# Editing a nanobody against a prohead protease

The target is a prohead protease from Eubacteriales, possibly one domain of it.

Target sequence: MATNIKQLLNQVLSSPEIVNLLPNKRVYFLHAEAPEKPYLEYEIIDEFGEAWAENREIATNYYIQVDIFSMGDYTAIENAVKDTMISYGFKRSMSVDLYENDIKLYHKVMRFVITLKNK

Starting nanobody, numbered sequentially along the chain: QVQLQESGGGLVQAGGSLRLSCAASGTISRFDIVGWYRQAPGKEREFVAAITGTGRAYYADSVKGRFTISRDNAKNTVYLQMNSLKPEDTAVYYCAVYVDDWRREKFYSYWGQGTQVTVSS

Predicted complex (target, then binder):
């Protein structure tokens, strides 16, 4: 039975290892409205076929982005997201700092891919 | 391999506007992240703005409300609209593209040569 990507993301990103590092104790899909910092947003940025049988897609790749927003050092949060996502079978494909020369708000972009079998 | 060419810089009086363009020689995927950075003489390069592949834009506090980043994927070009320019915005502006080669588990950054923006008081 294939795991639903939305259910999997909710399970993984709500892990205590991640949310206990956040003042709001939660993560946000797409957009956070007035969150306390630091906070996380996530989204599914693409899905694409990996394997086919009988002209039917039987496995799908999901391309996920997790954004960390922080006024200070986010290393613990970054590591918790990375380790937790990898433990559930995600592969990390990219990590980049978009905002690093100003102490007001740092923005870390992390990307992951997972292949799931379709039902 | 992506090569980037910035254009649209120049001399402008304080309060004026400029629109910078970043044209890519290779295809910019809708998943690539494009950013603008700037470097004033004697200072370190600093972040200005970025736009992700899904179209979400992010700005440094010093330019928020005055600058707008956008992308035209059909033209393989990213823009930075700069309004209400201040002398403090004087710098060389660089375009950067972050390319995610997820199948090889590698990412790359490519940088343009820069375009000068000078804001006179």
């Amino acid at each position: 039975m294939a795991t639903n990507i939305k259910q999997l993301l909710n399970q993984v990103l709500s892990s205590p290892e991640i949310v206990n590092l956040l003042p709001n104790k939660r993560v946000y899909f797409l957009h956070a409205e007035a969150p306390e910092k630091p906070y996380l947003e996530y989204e599914i940025i693409d899905e694409f076929g990996e394997a086919w049988a009988e002209n039917r897609e039987i496995a799908t790749n999901y391309y996920i982005q997790v954004d960390i927003f922080s006024m200070g050092d986010y290393t613990a949060i970054e590591n918790a997201v990375k380790d937790t996502m990898i433990s559930y079978g995600f592969k990390r494909s990219m990590s980049v700092d978009l905002y690093e020369n100003d102490i007001k708000l740092y923005h870390k972009v992390m990307r992951f891919v997972i292949t799931l079998k379709n039902k | 391999q992506v090569q980037l060419q910035e254009s649209g810089g120049g001399l402008v009086q304080a309060g004026g506007s400029l629109r910078l363009s970043c044209a890519a020689s290779g295809t910019i995927s809708r998943f690539d992240i494009v950013g603008w950075y700037r470097q004033a003489p004697g200072k370190e390069r600093e972040f200005v703005a970025a736009i992700t592949g899904t179209g979400r834009a992010y700005y440094a506090d010093s330019v928020k409300g005055r600058f707008t980043i956008s992308r035209d994927n059909a033209k393989n070009t990213v823009y930075l609209q700069m309004n209400s320019l201040k002398p403090e915005d004087t710098a060389v502006y660089y375009c950067a593209v972050y390319v995610d080669d997820w199948r090889r588990e590698k990412f790359y950054s490519y940088w343009g040569q820069g375009t000068q923006v000078t804001v006179s008081s």

All structures and outcomes here are computed predictions, untested by experiment.

1. Q: Is the p.Phe31Gln + p.Ile33Met + p.Arg103Tyr mutant predicted to out-bind the parent sequence, here the starting nanobody? A: No, it falls far short. In the parent's CDR1, Phe31 rests against target Asp46 and Tyr63, with a backbone hydrogen bond to target Arg111, while Ile33 lies on target Met94, Val109 and Arg111. Arg103 in CDR3 only grazes the target. The mutant has no reliable placement, so its contacts are unknown. Replacing compact hydrophobic groups with flexible chains may loosen CDR1. The parent stays.

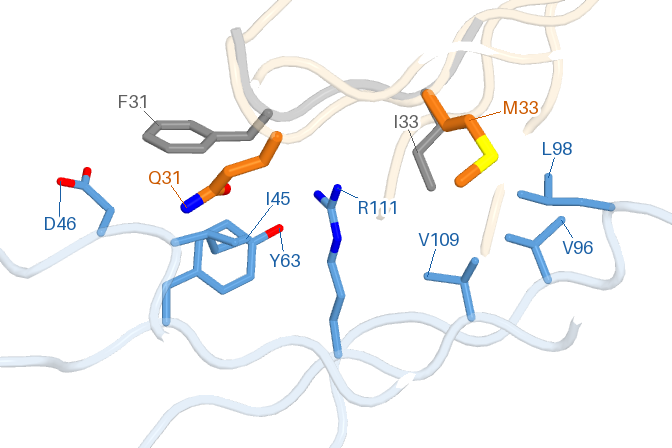
Binder edits p.Phe31Gln + p.Ile33Met near target Asp46, Tyr63 and Val109, with old side chains gray, new ones orange and target residues blue. Each close-up shows one of several predicted models, with close polar atoms joined by dashes; the text counts only contacts that most of the models share.

2. Q: Does p.Phe31Trp + p.Thr54Ser reduce predicted affinity for the target? A: No, it raises it. Trp31 makes no lasting contact where Phe31 did. In CDR2, Ser54 keeps threonine's hydrogen bond to target Glu43 but no longer touches target Ile45. Elsewhere, binder Tyr58 gains a hydrogen bond to target Gln65, and framework Ala60 and Asp61 engage target Glu100. Since the edited positions only lose contacts, the gain may reflect a shift in how the nanobody sits. This mutant becomes the parent sequence.

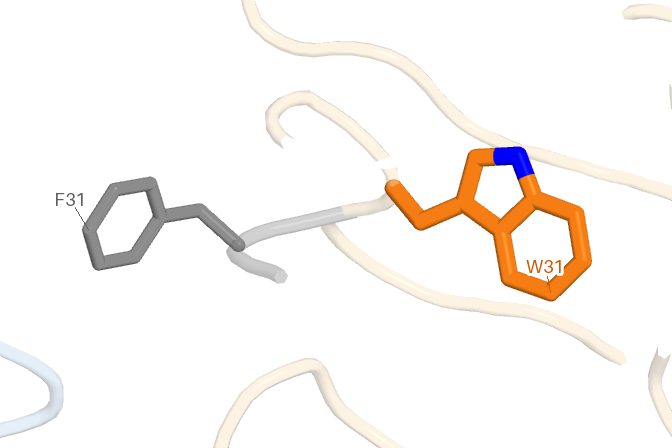
Binder edit p.Phe31Trp, with no target residue close enough to draw.

3. Q: What does p.Val99Ile + p.Trp102Tyr do to predicted affinity? A: It reduces it sharply. Both positions are in CDR3, where Val99 just brushes target Met94 and Trp102 lies against target Phe48 and Val113. The mutant cannot be positioned with confidence. Tyrosine may cover that hydrophobic patch less well than tryptophan's double ring, although the larger Ile99 could also disturb the loop. Neither edit is kept.

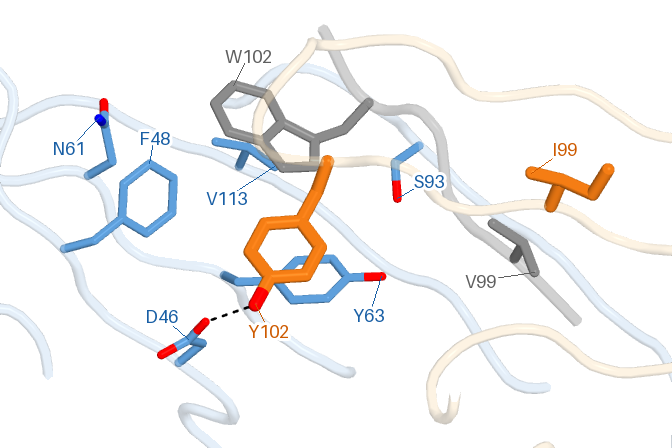
Binder edits p.Trp102Tyr + p.Val99Ile near target Phe48, Tyr63 and Val113.

4. Q: Is the p.Ile33Asp + p.Arg56Asn + p.Asp100Glu mutant expected to retain, exceed or fall short of the parent's binding? A: It falls far short. Binder Ile33 normally meets target Met94, Val96, Val109 and Arg111, a largely nonpolar surface ill-suited to aspartate. Arg56 in CDR2 forms salt bridges with target Glu41 and Glu43, which neutral asparagine cannot do. Asp100 in CDR3 hydrogen-bonds to target Tyr63 and Ser93. No dependable binding arrangement emerges, and any of the edits could be responsible. All are dropped.

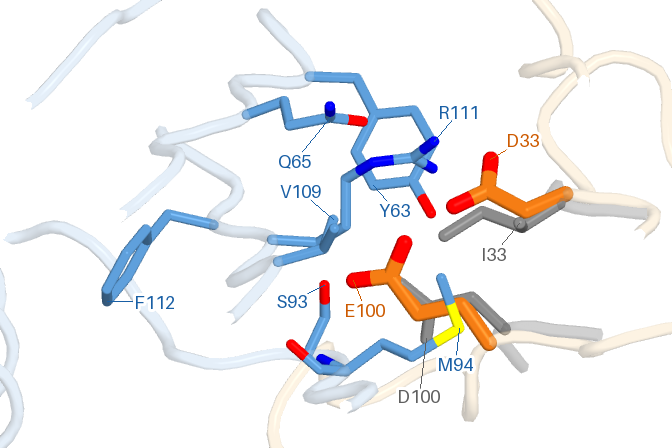
Binder edits p.Ile33Asp + p.Asp100Glu near target Tyr63, Ser93, Met94 and Val109.

5. Q: After p.Asp100Tyr + p.Arg103Asn + p.Phe107Leu, does predicted binding go down? A: Yes, steeply. These CDR3 edits put a bulky ring in place of Asp100's small carboxylate, remove the charge that now pairs Arg103 with target Glu50, and take away the Phe107 ring resting on target Met94. The mutant's position is uncertain, plausibly because the loop loses polar and nonpolar support together. The parent sequence is unchanged.

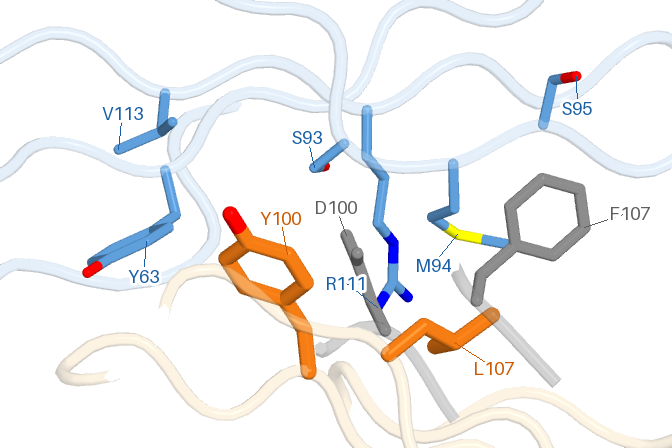
Binder edits p.Asp100Tyr + p.Phe107Leu near target Tyr63, Ser93 and Met94.

6. Q: Can the p.Tyr58Asn + p.Trp102Leu mutant out-bind the parent in the prediction? A: No, it falls well short. Tyr58 in CDR2 hydrogen-bonds to target Gln65 and leans on target His107, while binder Trp102 covers target Phe48 and Val113. Both replacements are smaller and non-aromatic, and the mutant finds no convincing fit. Lost surface coverage is a likely reason, though the edits cannot be separated. Both are discarded.

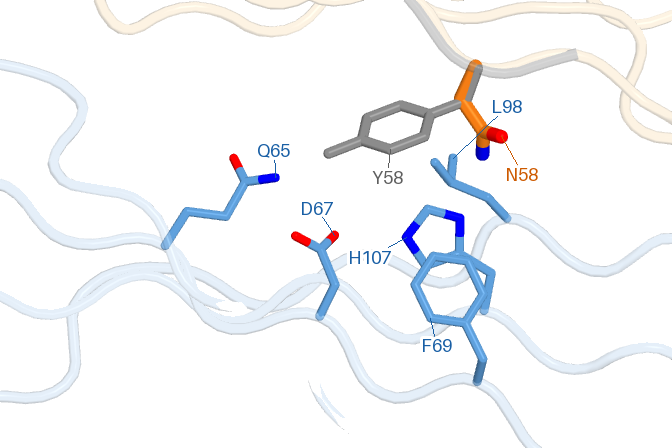
Binder edit p.Tyr58Asn near target Gln65, Phe69 and His107.

7. Q: Does p.Asp32Ile + p.Ser54Val + p.Tyr58Trp reduce modelled affinity? A: Yes, greatly. Asp32 in CDR1 hardly reaches target Arg111, but the CDR2 edits remove working hydroxyls: Ser54 bonds to target Glu43, and Tyr58 to target Gln65. Valine's side chain cannot hydrogen-bond, and tryptophan has a different size and bonding geometry. With no trustworthy structure for this complex, a mismatch with those polar partners remains an inference. The parent stays.

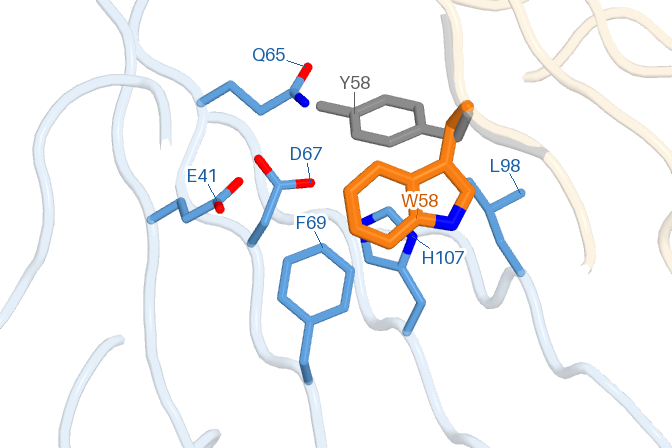
Binder edit p.Tyr58Trp near target Gln65, Asp67, Phe69 and His107.

8. Q: What does p.Trp31Tyr + p.Thr52Ser + p.Phe107Tyr do to computed affinity? A: It raises it greatly. Where Trp31 had no stable contact, Tyr31 lies against target Ile45, Asp46 and Tyr63, hydrogen-bonds to Asp46 and makes a backbone bond to target Arg111. Thr52 in CDR2 only skimmed the surface, whereas Ser52 bonds to target Gln65. Binder Tyr107 keeps the contact with target Met94, extends it to Ser95 and Val96, and bonds to the Ser95 backbone. Binder Gly53 and Ser54 add backbone bonds to target Gln65 and Glu43, respectively, and binder Glu105 meets target Lys91. Some contacts go, including Arg56's bridge to target Glu43 and Tyr58's bond to target Gln65. Tyrosine probably suits these mixed surfaces by combining a ring with a hydroxyl, but the credit is shared. All three edits enter the parent sequence.

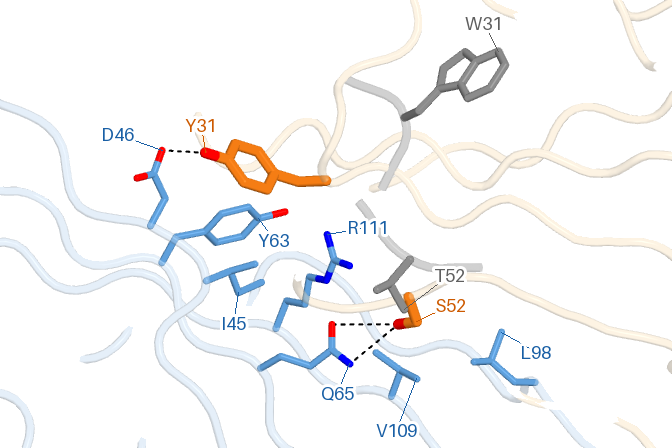
Binder edits p.Trp31Tyr + p.Thr52Ser near target Ile45, Asp46, Tyr63 and Gln65.

9. Q: Does the p.Arg30Ser + p.Tyr31Arg + p.Glu105Gly mutant retain, exceed or fall short of the parent's predicted binding? A: It falls far short. In the parent, Arg30 in CDR1 forms a salt bridge with target Asp46, Tyr31 sits against that same residue, and Glu105 in CDR3 touches target Lys91. The mutant cannot be placed reliably. Arg31 might pair with Asp46, but it lacks the ring and brings positive charge near target Arg111, while Gly105 may loosen CDR3. None is kept.

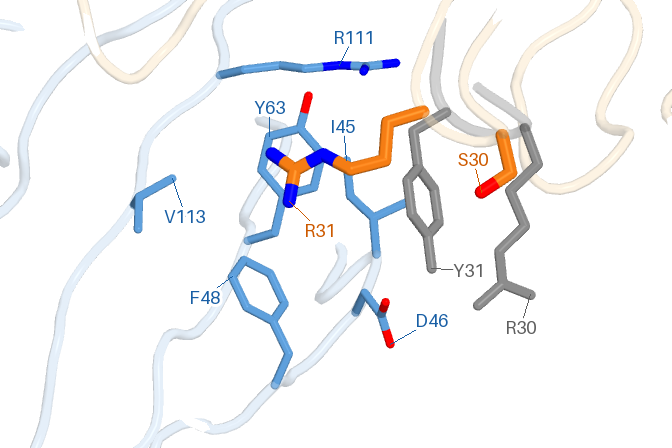
Binder edits p.Tyr31Arg + p.Arg30Ser near target Asp46, Tyr63 and Arg111.

10. Q: After p.Arg30Lys + p.Lys106Arg + p.Ser109Glu, does expected binding go down? A: No, it goes up instead. Binder Lys30 loses the salt bridge that arginine made with target Asp46. In CDR3, position 106 only grazes target Ser93 before and after, and position 109 has no steady partner in either form. The contacts do not explain the gain, although they suggest that the bridge is dispensable. This mutant becomes the parent sequence.

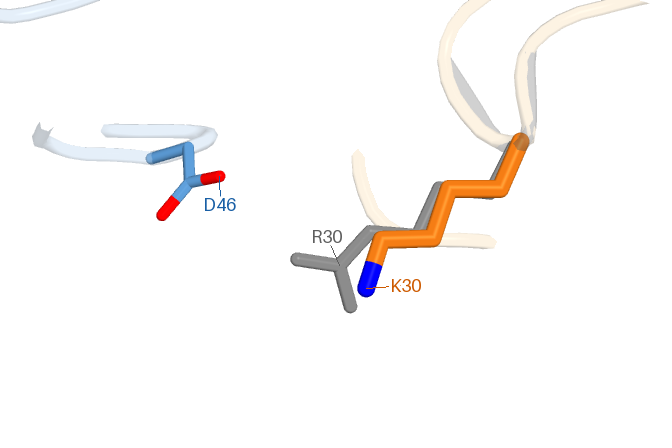
Binder edit p.Arg30Lys near target Asp46.

11. Q: Is the p.Ile33Leu + p.Tyr98Arg + p.Asp100Glu mutant predicted to out-bind the parent? A: No, it falls far short. Binder Ile33 touches target Met94 and Val109, and Tyr98 in CDR3 rests on target Val96. Binder Asp100 now has a salt bridge to target Arg111 alongside its hydrogen bonds. The mutant has no credible placement. Arginine is a poor partner for valine, and glutamate's extra carbon may misalign the polar network despite preserving the charge. The edits are dropped.

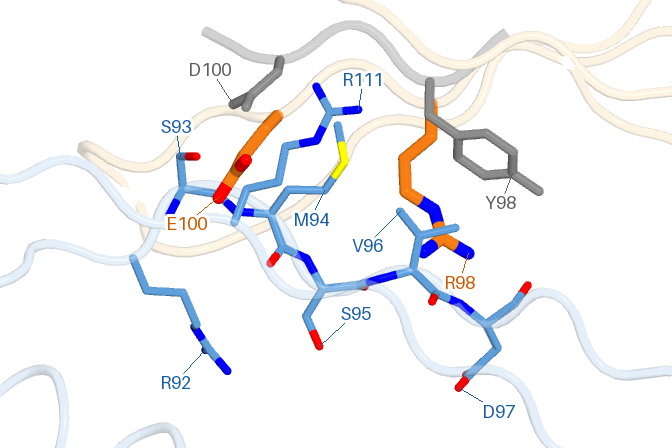
Binder edits p.Asp100Glu + p.Tyr98Arg near target Ser93, Val96 and Arg111.

12. Q: Does p.Tyr31Arg + p.Trp102Phe + p.Tyr107Phe reduce predicted affinity? A: Yes, sharply. Binder position 31 loses its ring beside target Ile45 and Tyr63. Position 102 gets a smaller ring for covering target Phe48, Asn61 and Val113, and position 107 loses its hydroxyl. The resulting arrangement is too uncertain to read. Earlier parents tolerate Phe107, so the other edits may matter more, but none is isolated. The parent stays.

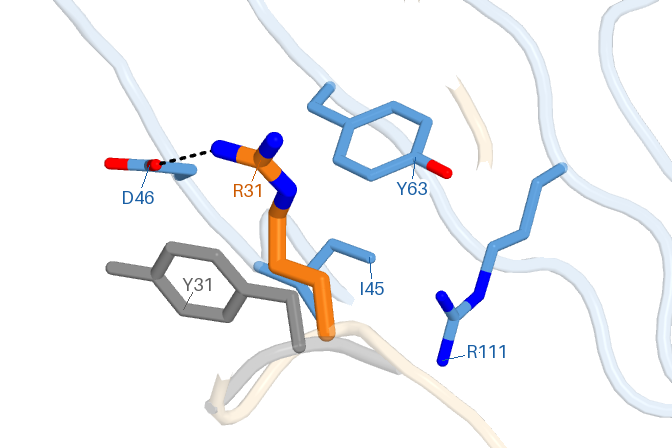
Binder edit p.Tyr31Arg near target Ile45, Asp46, Tyr63 and Arg111.

13. Q: What does p.Tyr31Leu + p.Ile33Leu + p.Ser54Gly do to modelled affinity? A: It reduces it. Binder Leu31 keeps target Tyr63 and the backbone bond to Arg111, but lets go of Ile45 and Asp46. Binder Leu33 holds isoleucine's contacts and adds target Val96. Gly54 loses serine's bonds to target Glu43, and binder Ser52 and Gly53 lose theirs to target Gln65. Lys30 gains a salt bridge to target Asp46, which apparently does not make up for the lost hydrogen bonds. These edits are not carried forward.

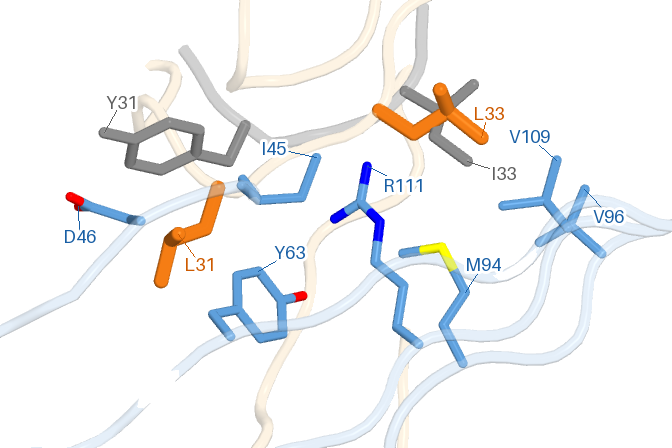
Binder edits p.Tyr31Leu + p.Ile33Leu near target Asp46, Tyr63, Met94 and Val109.

14. Q: Is the p.Tyr31Met + p.Trp102Ile mutant expected to retain, exceed or fall short of the parent's binding? A: It falls far short. Binder Met31 preserves tyrosine's packing and backbone bond, but not its hydrogen bond to target Asp46. Binder Ile102 still reaches target Phe48 and Val113, trading Asn61 for Tyr63, while neighboring Arg103 loses its salt bridge to target Glu50. Much of the interface survives, so the contacts only partly explain so large a drop. Smaller side chains may touch the same partners yet cover them less fully. Neither edit is kept.

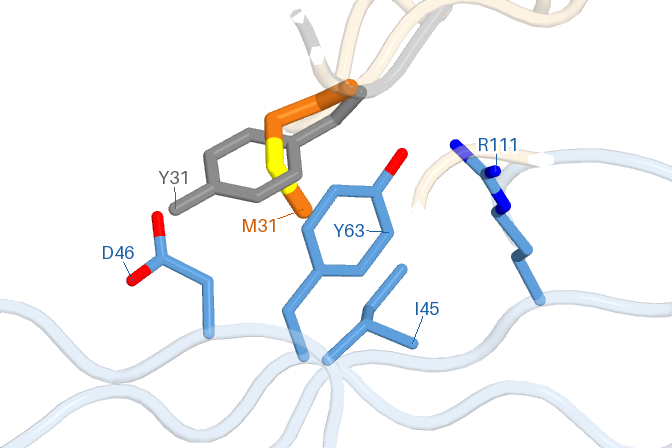
Binder edit p.Tyr31Met near target Ile45, Asp46, Tyr63 and Arg111.

15. Q: After p.Gly53Tyr + p.Tyr58Ser + p.Tyr107Phe, does computed binding go down? A: Yes, steeply. Gly53 in CDR2 bonds through its backbone to target Gln65, a close approach that a large ring could obstruct. Serine is probably too small to replace binder Tyr58 against target Phe69 and His107. Binder Phe107 lacks the hydroxyl for bonding to the backbone of target Ser95. No well-defined complex is available to test these explanations, and the parent sequence stands.

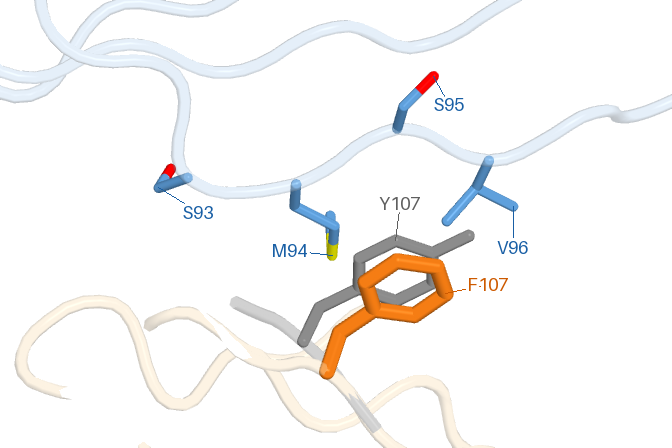
Binder edit p.Tyr107Phe near target Met94, Ser95 and Val96.

16. Q: Can the p.Ser52Gly + p.Tyr98Phe + p.Tyr107Trp mutant out-bind the parent in the prediction? A: No, it falls well short. Binder Phe98 still rests on target Val96. Binder Trp107 keeps the bond to the target Ser95 backbone, though its packing shifts from Val96 toward Ser93. The clearest losses are in CDR2: Gly52 and Gly53 make no bond to target Gln65, Ser54 loses its backbone bond to target Glu43, and Tyr58 leaves target Phe69. Despite gains elsewhere, including a Lys30 bridge to target Asp46, this suggests that Ser52 helps seat the loop. All three edits are dropped.

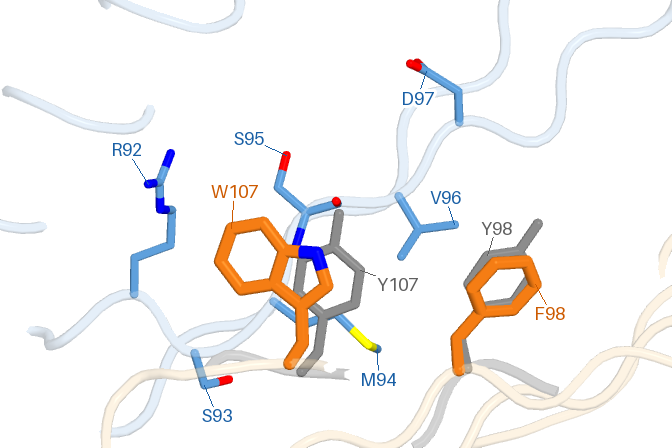
Binder edits p.Tyr107Trp + p.Tyr98Phe near target Ser93, Met94, Ser95 and Val96.

17. Q: Does p.Ala50Lys + p.Asp100Glu reduce expected affinity? A: Yes, greatly. Ala50 in CDR2 sits against target Leu98, where a long, charged lysine would probably fit badly. Glutamate again lengthens the binder side chain that links target Tyr63, Ser93 and Arg111. Like the other Glu100 mutants, this one cannot be placed with confidence, although each carries additional edits. The parent stays.

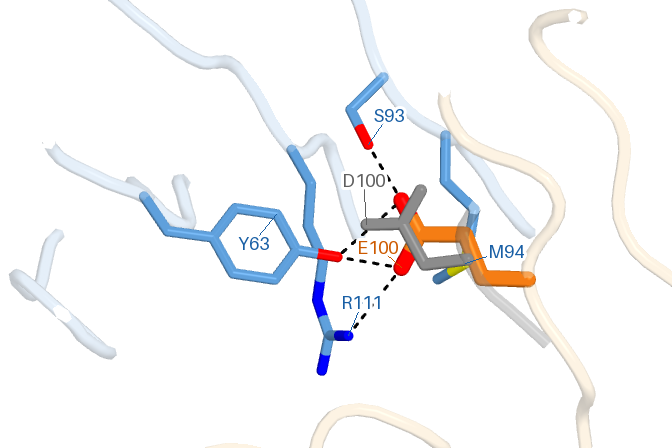
Binder edit p.Asp100Glu near target Tyr63, Ser93, Met94 and Arg111.

18. Q: What does p.Arg56Ser + p.Arg106Tyr + p.Tyr107Gln do to predicted affinity? A: It reduces it. Binder Ser56 loses arginine's salt bridge to target Glu41 and its bond to the backbone of target Leu30. Binder Tyr106, like arginine, only skims target Ser93. Binder Gln107 retains target Met94 and the bond to the Ser95 backbone, but gives up packing against Ser95 and Val96. Binder Glu105 also leaves target Lys91. Arginine's reach and tyrosine's ring both seem useful, and the edits are not kept.

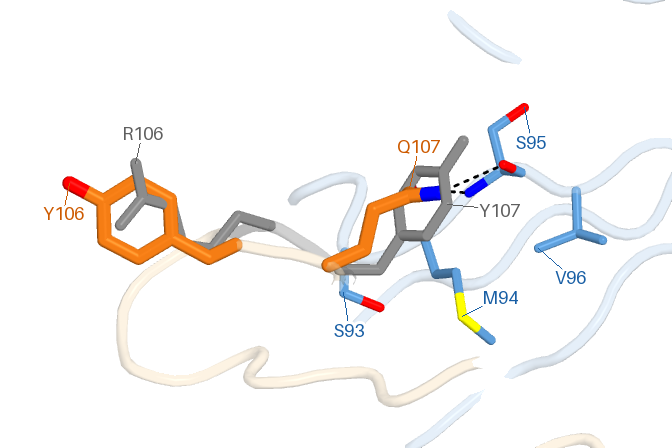
Binder edits p.Tyr107Gln + p.Arg106Tyr near target Ser93, Met94, Ser95 and Val96.

The best design overall is mutant 10, predicted to bind far better than the starting nanobody and with a confidently modelled interface. Relative to the start, it carries p.Arg30Lys + p.Phe31Tyr + p.Thr52Ser + p.Thr54Ser + p.Lys106Arg + p.Phe107Tyr + p.Ser109Glu.

Final sequence: QVQLQESGGGLVQAGGSLRLSCAASGTISKYDIVGWYRQAPGKEREFVAAISGSGRAYYADSVKGRFTISRDNAKNTVYLQMNSLKPEDTAVYYCAVYVDDWRRERYYEYWGQGTQVTVSS

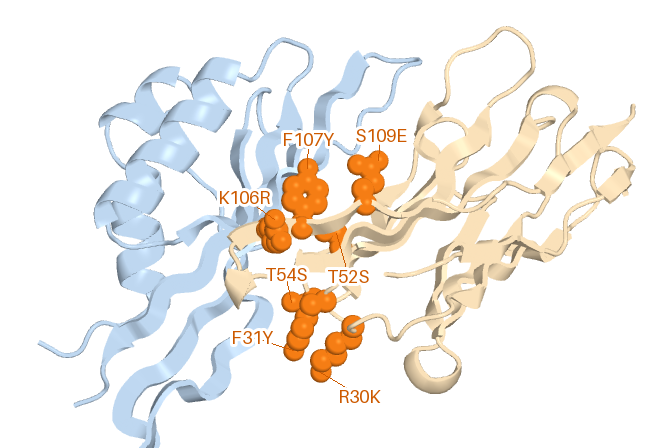
The whole final complex, with the target pale blue, the binder pale orange and side chains that differ from the start as orange spheres.

Against this target's largely strand-built face, the predictions favor aromatic side chains supported by well-placed polar ones. Tyrosine suits binder positions 31 and 107, where it both packs and hydrogen-bonds, at target Asp46 and the Ser95 backbone respectively. Binder Trp102 covers target Phe48 and Val113, Tyr58 meets target Phe69 and His107, and Tyr98 rests on target Val96. Compact nonpolar residues fit at binder 33, against target Met94 and Val109, and at binder 50, against target Leu98.

The favored CDR2 has small residues, Ser52, Gly53 and Ser54, bonding to target Gln65 and Glu43, with Arg56 reaching target Glu41. In CDR3, short, acidic Asp100 links target Tyr63, Ser93 and Arg111, and Arg103 pairs with target Glu50.

The predictions argue against shrinking binder Trp102 or Tyr58, lengthening Asp100, removing the serine hydroxyls at 52 and 54, crowding Gly53, or putting charge at 33, 50 or 98. Because every mutant combines edits, these preferences are inferred from patterns and are not established for any position alone.